Designing a minibinder for a DUF2750 protein

A phenylalanine on a strand of the target, a DUF2750 domain-containing protein from Chitinophagaceae, lies amid a site of hydrophobic and charged side chains. A 64-residue minibinder meets this site with two helices and the loop between them.

Target sequence: MRITEKEIENVLKLDPFERYKYLIKRVADTQVMYALKLGSEWAIADIDENKVFSIWSAREFALLNATGVWETYDAVEINLDFFEKAIMPLLESNGFLLNVFSINNRSGFVVELDEFIRDLNDELRNYE

Starting binder: MIYGLTPEDVEKLRKALRLANSSPDINRDILKKVLEYQLKRVAGIEVDKDSPEIDEILDELMKE

In silico complex, binder last:
């Protein structure tokens, strides 16, 4: 599903926690999220002493952040099954945190995987 | 123990708040929104982000 230019502008005005809540709702609704990847390498960033895996609610938002060292990265769709089977083990084995909805080289909402899963599962109950 | 929170809940809330606070775009007002959200979803505790109680809990959790 594509998002409008007006929706993009409105979402980009939100603070990091509001963007996090927006992403949770969109992912629960569409059952997909987006990340940046080059070949076999996922885009990983450093925030303080933590390594973080960045995610967005739409391809358009991910592509807005394909800048700098990630300039050649592609936006990749991650459905919930792939997230559970491939991404979650990757995050757990490496101790990576989630960086939810960063923009303009500024960190988004940094959260542990288990907290993200709790929030997502709570939202998914609204679609049962 | 803070406001009936288990030690496990306190540790989870502290870590979540410190991670959120690592972002330069998150200020205290936003942290109070985060705490209000987390208290309700993690522990079923209803405390308004604009109440004096939220400030007390936030200050206690962010000690250290």
């Amino acid at each position: 599903m594509r998002i409008t230019e007006k929706e993009i502008e409105n979402v980009l005005k939100l603070d990091p926690f509001e963007r996090y809540k927006y992403l949770i709702k969109r992912v629960a609704d569409t059952q997909v999220m987006y990340a940046l990847k080059l070949g076999s390498e996922w885009a990983i960033a450093d925030i303080d002493e933590n390594k973080v895996f960045s995610i967005w609610s739409a391809r358009e938002f991910a592509l807005l952040n394909a800048t700098g060292v990630w300039e050649t990265y592609d936006a990749v769709e991650i459905n919930l099954d792939f997230f559970e089977k491939a991404i979650m083990p990757l995050l757990e084995s490496n101790g990576f945190l989630l960086n939810v909805f960063s923009i303009n080289n500024r960190s988004g909402f940094v959260v542990e995987l288990d907290e993200f899963i709790r929030d997502l599962n709570d939202e998914l109950r609204n679609y049962e | 123990m803070i406001y009936g929170l288990t030690p496990e809940d306190v540790e989870k809330l502290r870590k979540a708040l410190r991670l959120a606070n690592s972002s330069p775009d998150i200020n205290r007002d936003i942290l109070k929104k985060v705490l209000e959200y987390q208290l309700k979803r993690v522990a079923g505790i209803e405390v308004d982000k604009d109440s004096p109680e939220i400030d007390e809990i936030l200050d206690e959790l962010m000690k250290e």

All structures and binding outcomes here are computer predictions, not measurements. Each step edits the current lead, the best binder so far.

1. Q: Consider Tyr37→Phe in helix 2, where the tyrosine touches target Phe17, Lys21 and Asp119 and hydrogen-bonds to the last. Does it raise, lower or preserve predicted binding? A: Preserves it, and the current lead stays. Phenylalanine still meets target Phe17 and Asp119, so the hydroxyl seems dispensable.

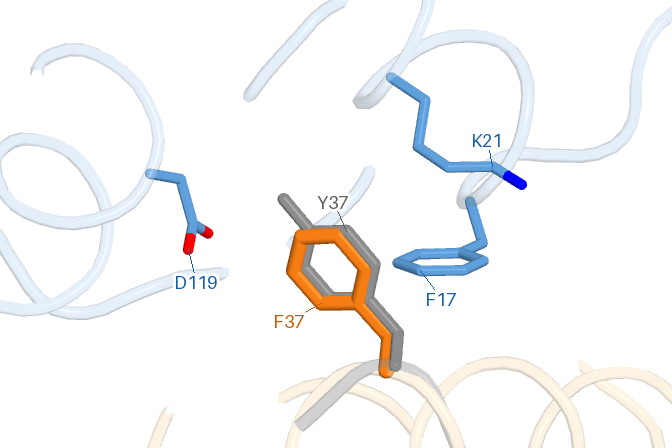
Tyr37→Phe, with the old side chain gray, the new one orange, and target Phe17, Lys21 and Asp119 blue. These views use one predicted model apiece and draw its polar contacts as dashes; some don't hold up in repeat predictions, and the text doesn't count them.

2. Q: Suppose Asp25→Gly replaced a loop residue that rests on target Pro16 and forms a salt bridge with target Arg106. What would happen to binding? A: It is predicted to weaken sharply. Glycine only grazes the proline, and binder Ser23 loses its hydrogen bonds to target Ser107. Removing the side chain probably loosens the loop.

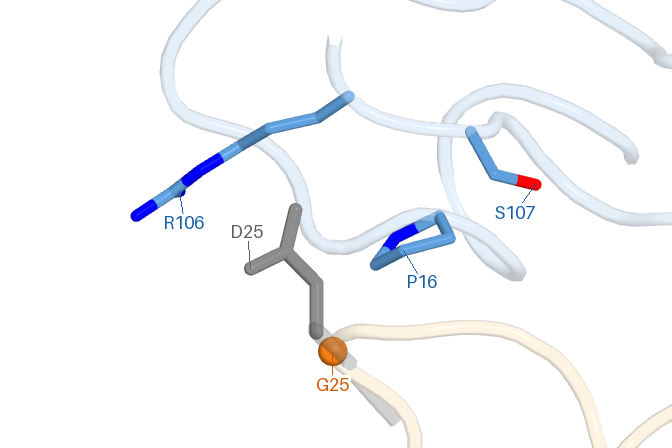
Asp25→Gly beside target Pro16, Arg106 and Ser107.

3. Q: Binder Ala20, in helix 1, sits against target Phe109. If Ala20→Leu were the only difference, would predicted binding remain the same? A: No, it would decrease. Leucine still touches the ring, but binder Ile26 no longer does, and binder Ser23 loses its bond to the target backbone. The extra bulk may displace the loop.

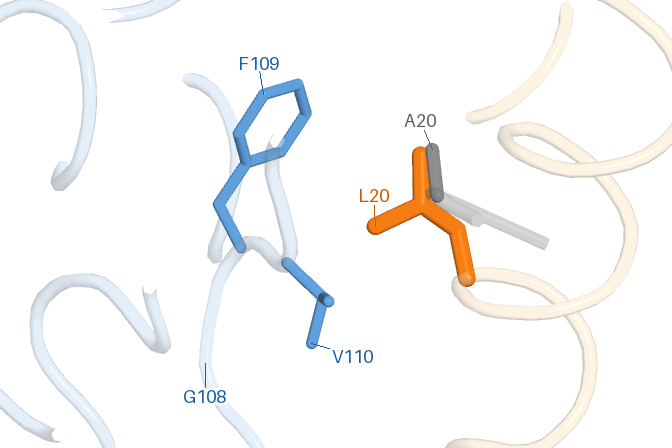
Ala20→Leu beside target Gly108, Phe109 and Val110.

4. Q: Binder Lys33, in helix 2, forms salt bridges with target Asp15 and Glu18 and lies along target Phe17. Does Lys33→Ala make a weaker binder? A: Yes, a far weaker one in the prediction. The variant cannot be placed reliably on the target, so blaming the lost salt bridges is tentative.

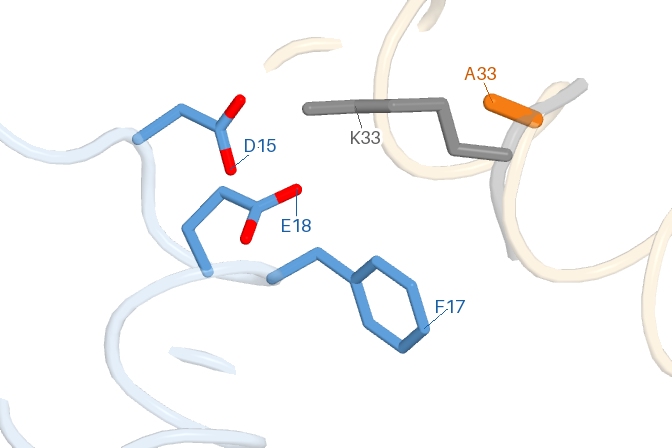
Lys33→Ala, laid onto the earlier design's pose, beside target Asp15, Phe17 and Glu18.

5. Q: Binder Leu19, in helix 1, nestles against target Leu97 and Val110. Would Leu19→Met compromise the binder's hold? A: Yes, the predicted hold loosens. Methionine keeps those partners and adds target Val111 and Glu112, but the binder loop loses contacts with target Pro16 and the Ser107 backbone. The longer side chain may shift how the binder sits.

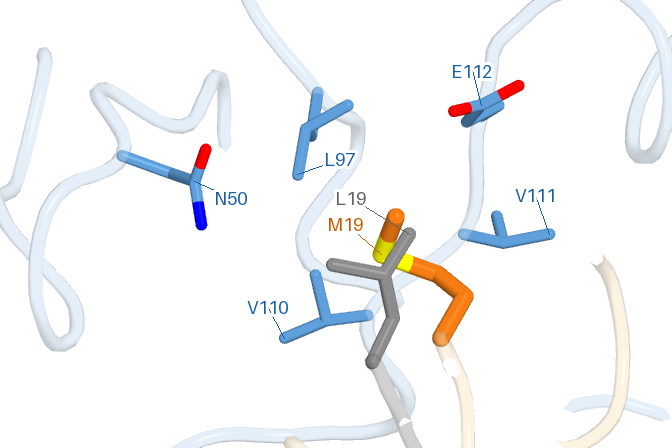
Leu19→Met among target Leu97, Val110, Val111 and Glu112.

6. Q: Binder Val42, in helix 2, only brushes target Arg118. Is the Val42→Asn variant a stronger binder than the current lead? A: No, it is predicted to be much weaker. No dependable bound arrangement emerges, and the valine's slight contact does not explain why. Asparagine, a poor helix former, might disturb the binder's own fold.

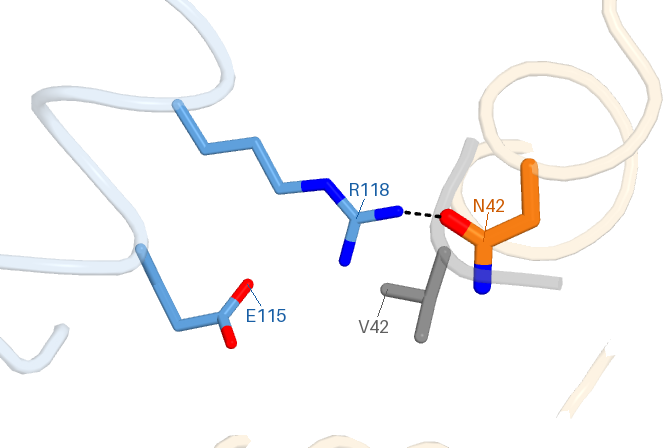
Val42→Asn near target Glu115 and Arg118.

7. Q: Consider Leu19→Gln, at the leucine touching target Leu97 and Val110. Does it raise, lower or preserve predicted binding? A: Lowers it greatly. Glutamine leaves both for target Glu112, and the loop loses the same contacts as with methionine. A polar amide probably suits this hydrophobic patch poorly.

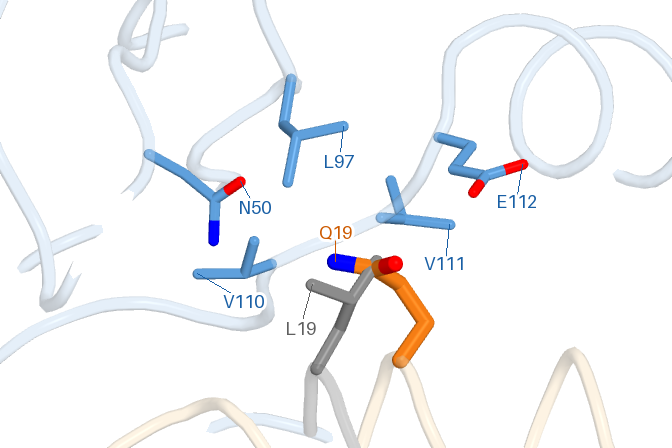
Leu19→Gln among target Leu97, Val110 and Glu112.

8. Q: Suppose Ser23→Asn were introduced in the loop, where serine hydrogen-bonds to the backbone and side chain of target Ser107. What would happen to binding? A: It is predicted to improve, and this variant becomes the current lead. Asparagine bonds to the backbone of target Ser107 and Gly108, which likely fastens the loop more firmly.

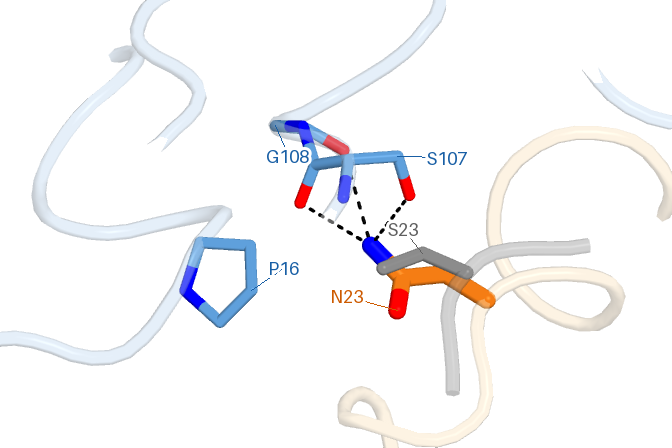
Ser23→Asn beside target Pro16, Ser107 and Gly108.

9. Q: Binder Gln38, in helix 2, skims target Glu115, Arg118 and Asp119. If Gln38→Met were the only difference, would predicted binding remain the same? A: Yes, about the same, and the edit is not kept. Methionine merely grazes target Glu115, suggesting that this position contributes little.

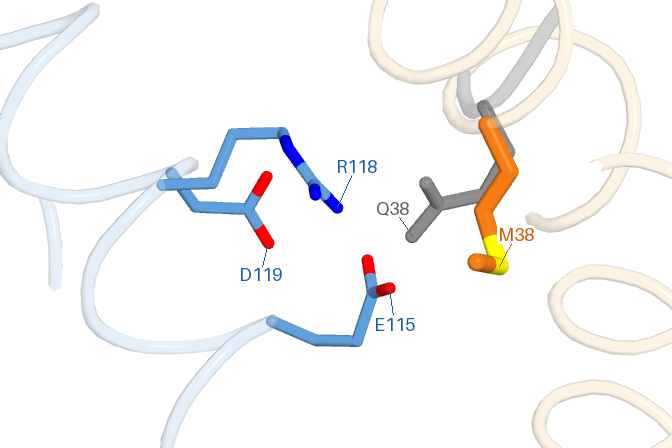
Gln38→Met near target Glu115, Arg118 and Asp119.

10. Q: Binder Asp25 touches target Pro16 and pairs with target Arg106. Does Asp25→Gln make a weaker binder? A: Not weaker, just equivalent in the prediction, so aspartate stays. Glutamine contacts both residues and bonds to the target Ser107 backbone, while binder Asn23 loses its own bond there. These contacts may compensate for the missing salt bridge.

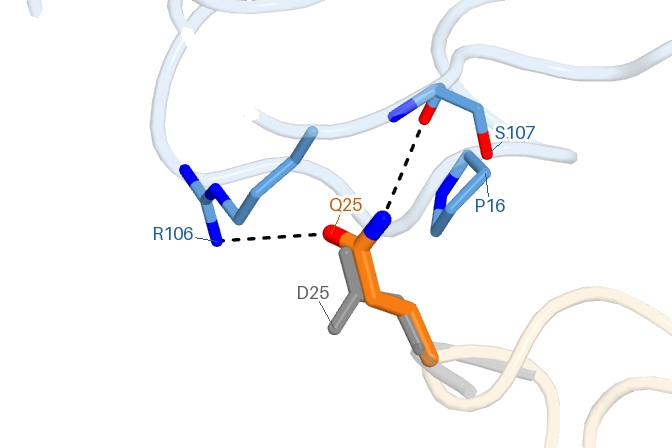
Asp25→Gln beside target Pro16, Arg106 and Ser107.

11. Q: Binder Asn23 bonds to the backbone of target Ser107 and Gly108. Would Asn23→Tyr compromise the hold? A: Yes, the modelled hold weakens. Tyrosine lies against target Ile47 and Val110 instead, and binder Asp25 leaves target Pro16. Hydrophobic contact apparently does not replace the hydrogen bonds that a small polar residue makes here.

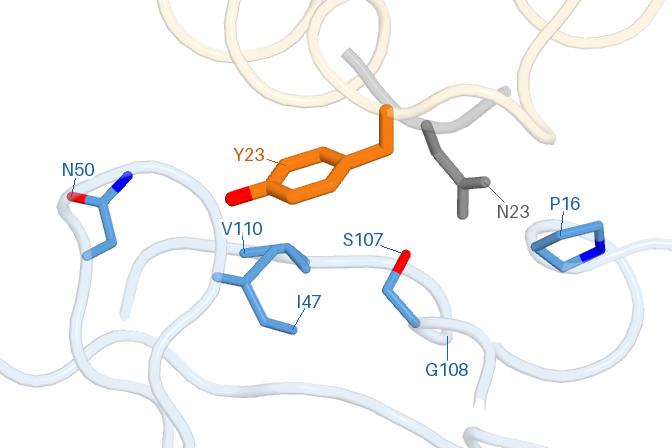
Asn23→Tyr among target Ile47, Ser107, Gly108 and Val110.

12. Q: Binder Ala16, in helix 1, hardly reaches target Glu115. Is the Ala16→Gln variant a stronger binder than the current lead? A: Yes, it is predicted to be stronger, and it takes over as the current lead. Glutamine settles against target Phe109 and Val111 and hydrogen-bonds to the target Val110 backbone, probably filling space that alanine leaves empty.

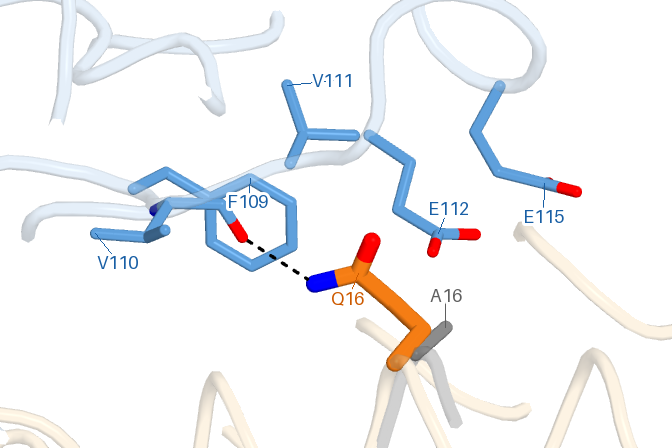
Ala16→Gln beside target Phe109, Val110, Val111 and Glu115.

13. Q: Consider Ser22→Arg in helix 1, where serine makes only glancing contact with target Asp48. Does it raise, lower or preserve predicted binding? A: Preserves it, so serine remains. Arginine forms a salt bridge with that aspartate, but binder Asn23 loses a bond that the current lead makes to the target Ser107 side chain. Gain and loss may cancel.

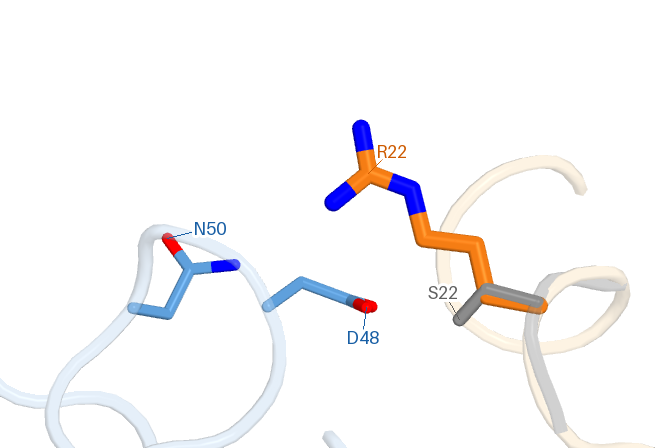
Ser22→Arg near target Asp48 and Asn50.

14. Q: Suppose Asp25→Lys replaced the aspartate that meets target Pro16 and Arg106. What would happen to binding? A: It is expected to weaken. Lysine touches both but puts a positive charge beside the arginine. Since neutral glutamine is tolerated, repulsion is the likely cause.

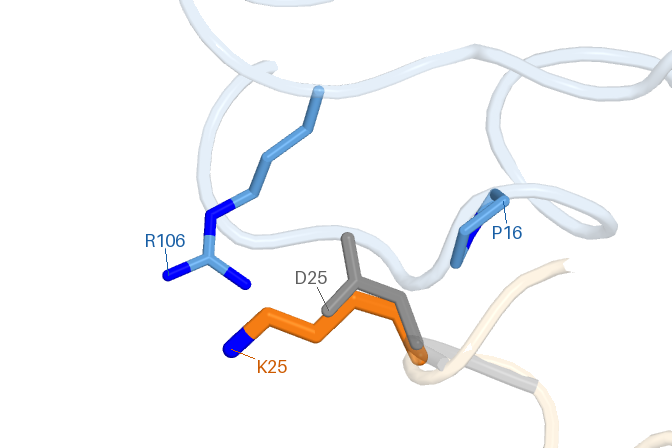
Asp25→Lys beside target Pro16 and Arg106.

15. Q: Binder Tyr37 now rests on target Phe17, Lys21 and Asp119. If Tyr37→His were the only difference, would predicted binding remain the same? A: Yes, roughly, and tyrosine is retained. Histidine touches target Phe17 and hydrogen-bonds to target Asp119. Together with step 1, this suggests that various rings can serve here.

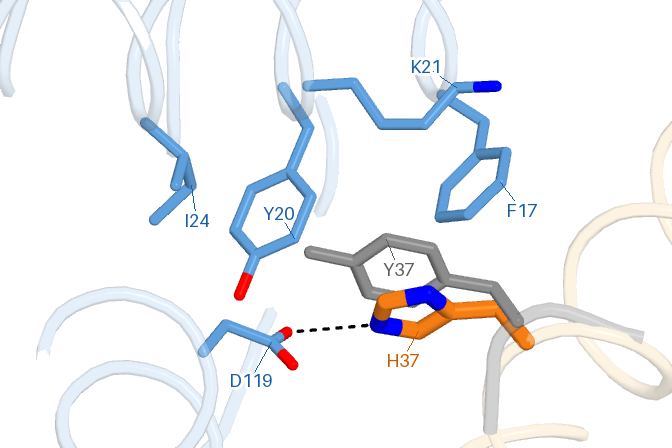
Tyr37→His among target Phe17, Lys21 and Asp119.

16. Q: Binder Lys33 still bridges target Asp15 and Glu18 and touches target Phe17. Does Lys33→Ala make the current lead a weaker binder? A: Not weaker, just equivalent as computed, and lysine stays. Alanine keeps only the contact with target Phe17. The same edit is very costly in step 4, so binder Asn23 and Gln16, both added since, may anchor the complex well enough to spare the salt bridges.

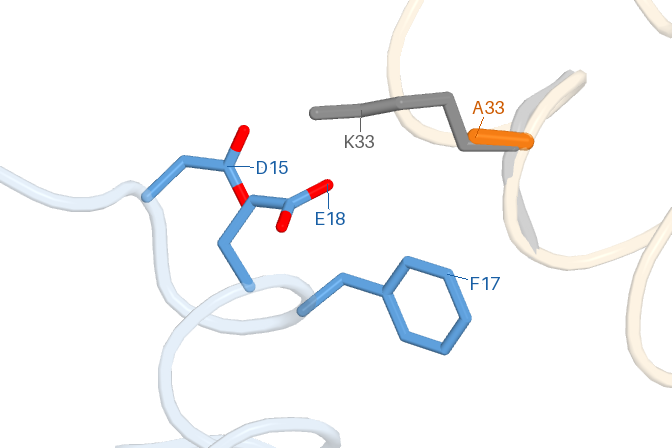
Lys33→Ala beside target Asp15, Phe17 and Glu18.

17. Q: Binder Gln16 contacts target Phe109, Val111 and the Val110 backbone. Would Gln16→Ile compromise the hold? A: Unlikely; the predicted hold stays about the same, and glutamine is kept. Isoleucine leans on target Glu115 instead, while binder Ala20 closes on target Phe109 and binder Gln38 bonds to target Asp119. There seems to be more than one way to fill this space.

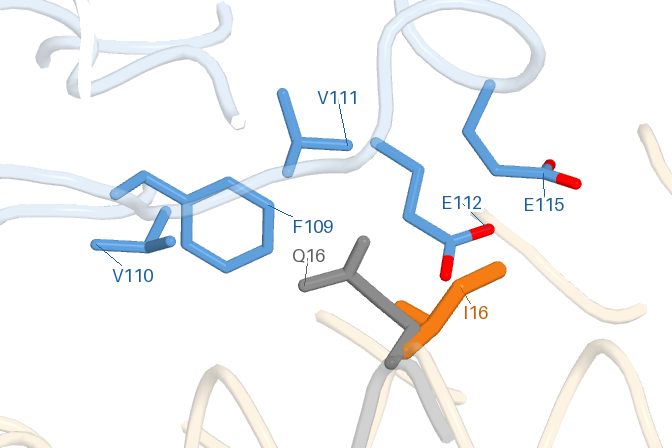
Gln16→Ile beside target Phe109, Val110, Val111 and Glu115.

18. Q: In the current lead, binder Ala20 only just reaches target Phe109. Is the Ala20→Tyr variant a stronger binder? A: No, it is predicted to be far weaker. Tyrosine presses on that ring, but binder Gln16 loses its contacts with target Phe109, Val110 and Val111. As with leucine, bulk here appears to push neighboring residues off the target.

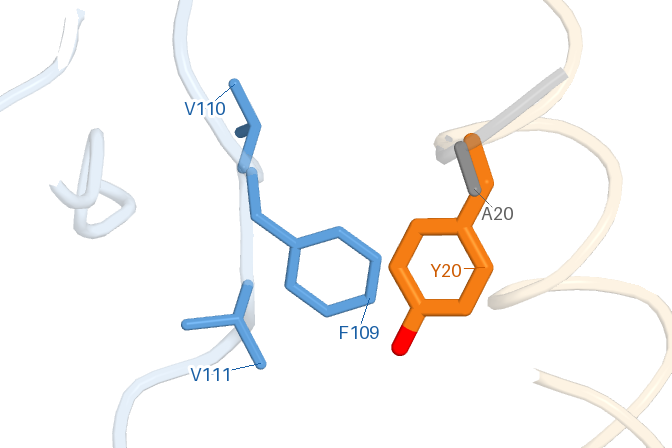
Ala20→Tyr beside target Phe109, Val110 and Val111.

The best design overall carries Ala16→Gln + Ser23→Asn. It is predicted to bind far better than the start, and its interface is modelled with confidence.

Final binder: MIYGLTPEDVEKLRKQLRLANSNPDINRDILKKVLEYQLKRVAGIEVDKDSPEIDEILDELMKE

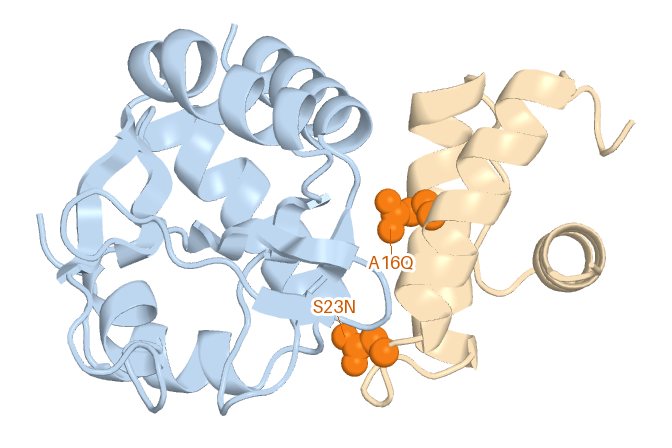
The final complex, with the target pale blue, the binder pale orange, and the side chains from Ala16→Gln + Ser23→Asn as orange spheres.

The predictions favor a binder that follows the target from Ser107 to Val111, bonding to its backbone and fitting around Phe109. On the binder, that means asparagine at 23, glutamine or isoleucine at 16, leucine at 19 for target Leu97, and a small alanine at 20. Binder position 25 suits aspartate or glutamine, facing target Pro16 and Arg106.

Around target Phe17, binder position 37 accepts tyrosine, phenylalanine or histidine, and binder Lys33 matters greatly in the starting design but little in the final one. Binder Ile26, Ile30 and Val34 add packing, while binder Lys15 and Arg41 pair with target Glu112 and Asp122, though no step tests them.

In the binder, the predictions argue against bulky residues at 20, tyrosine at 23, methionine or glutamine at 19, glycine or a positive charge at 25, and asparagine in place of Val42.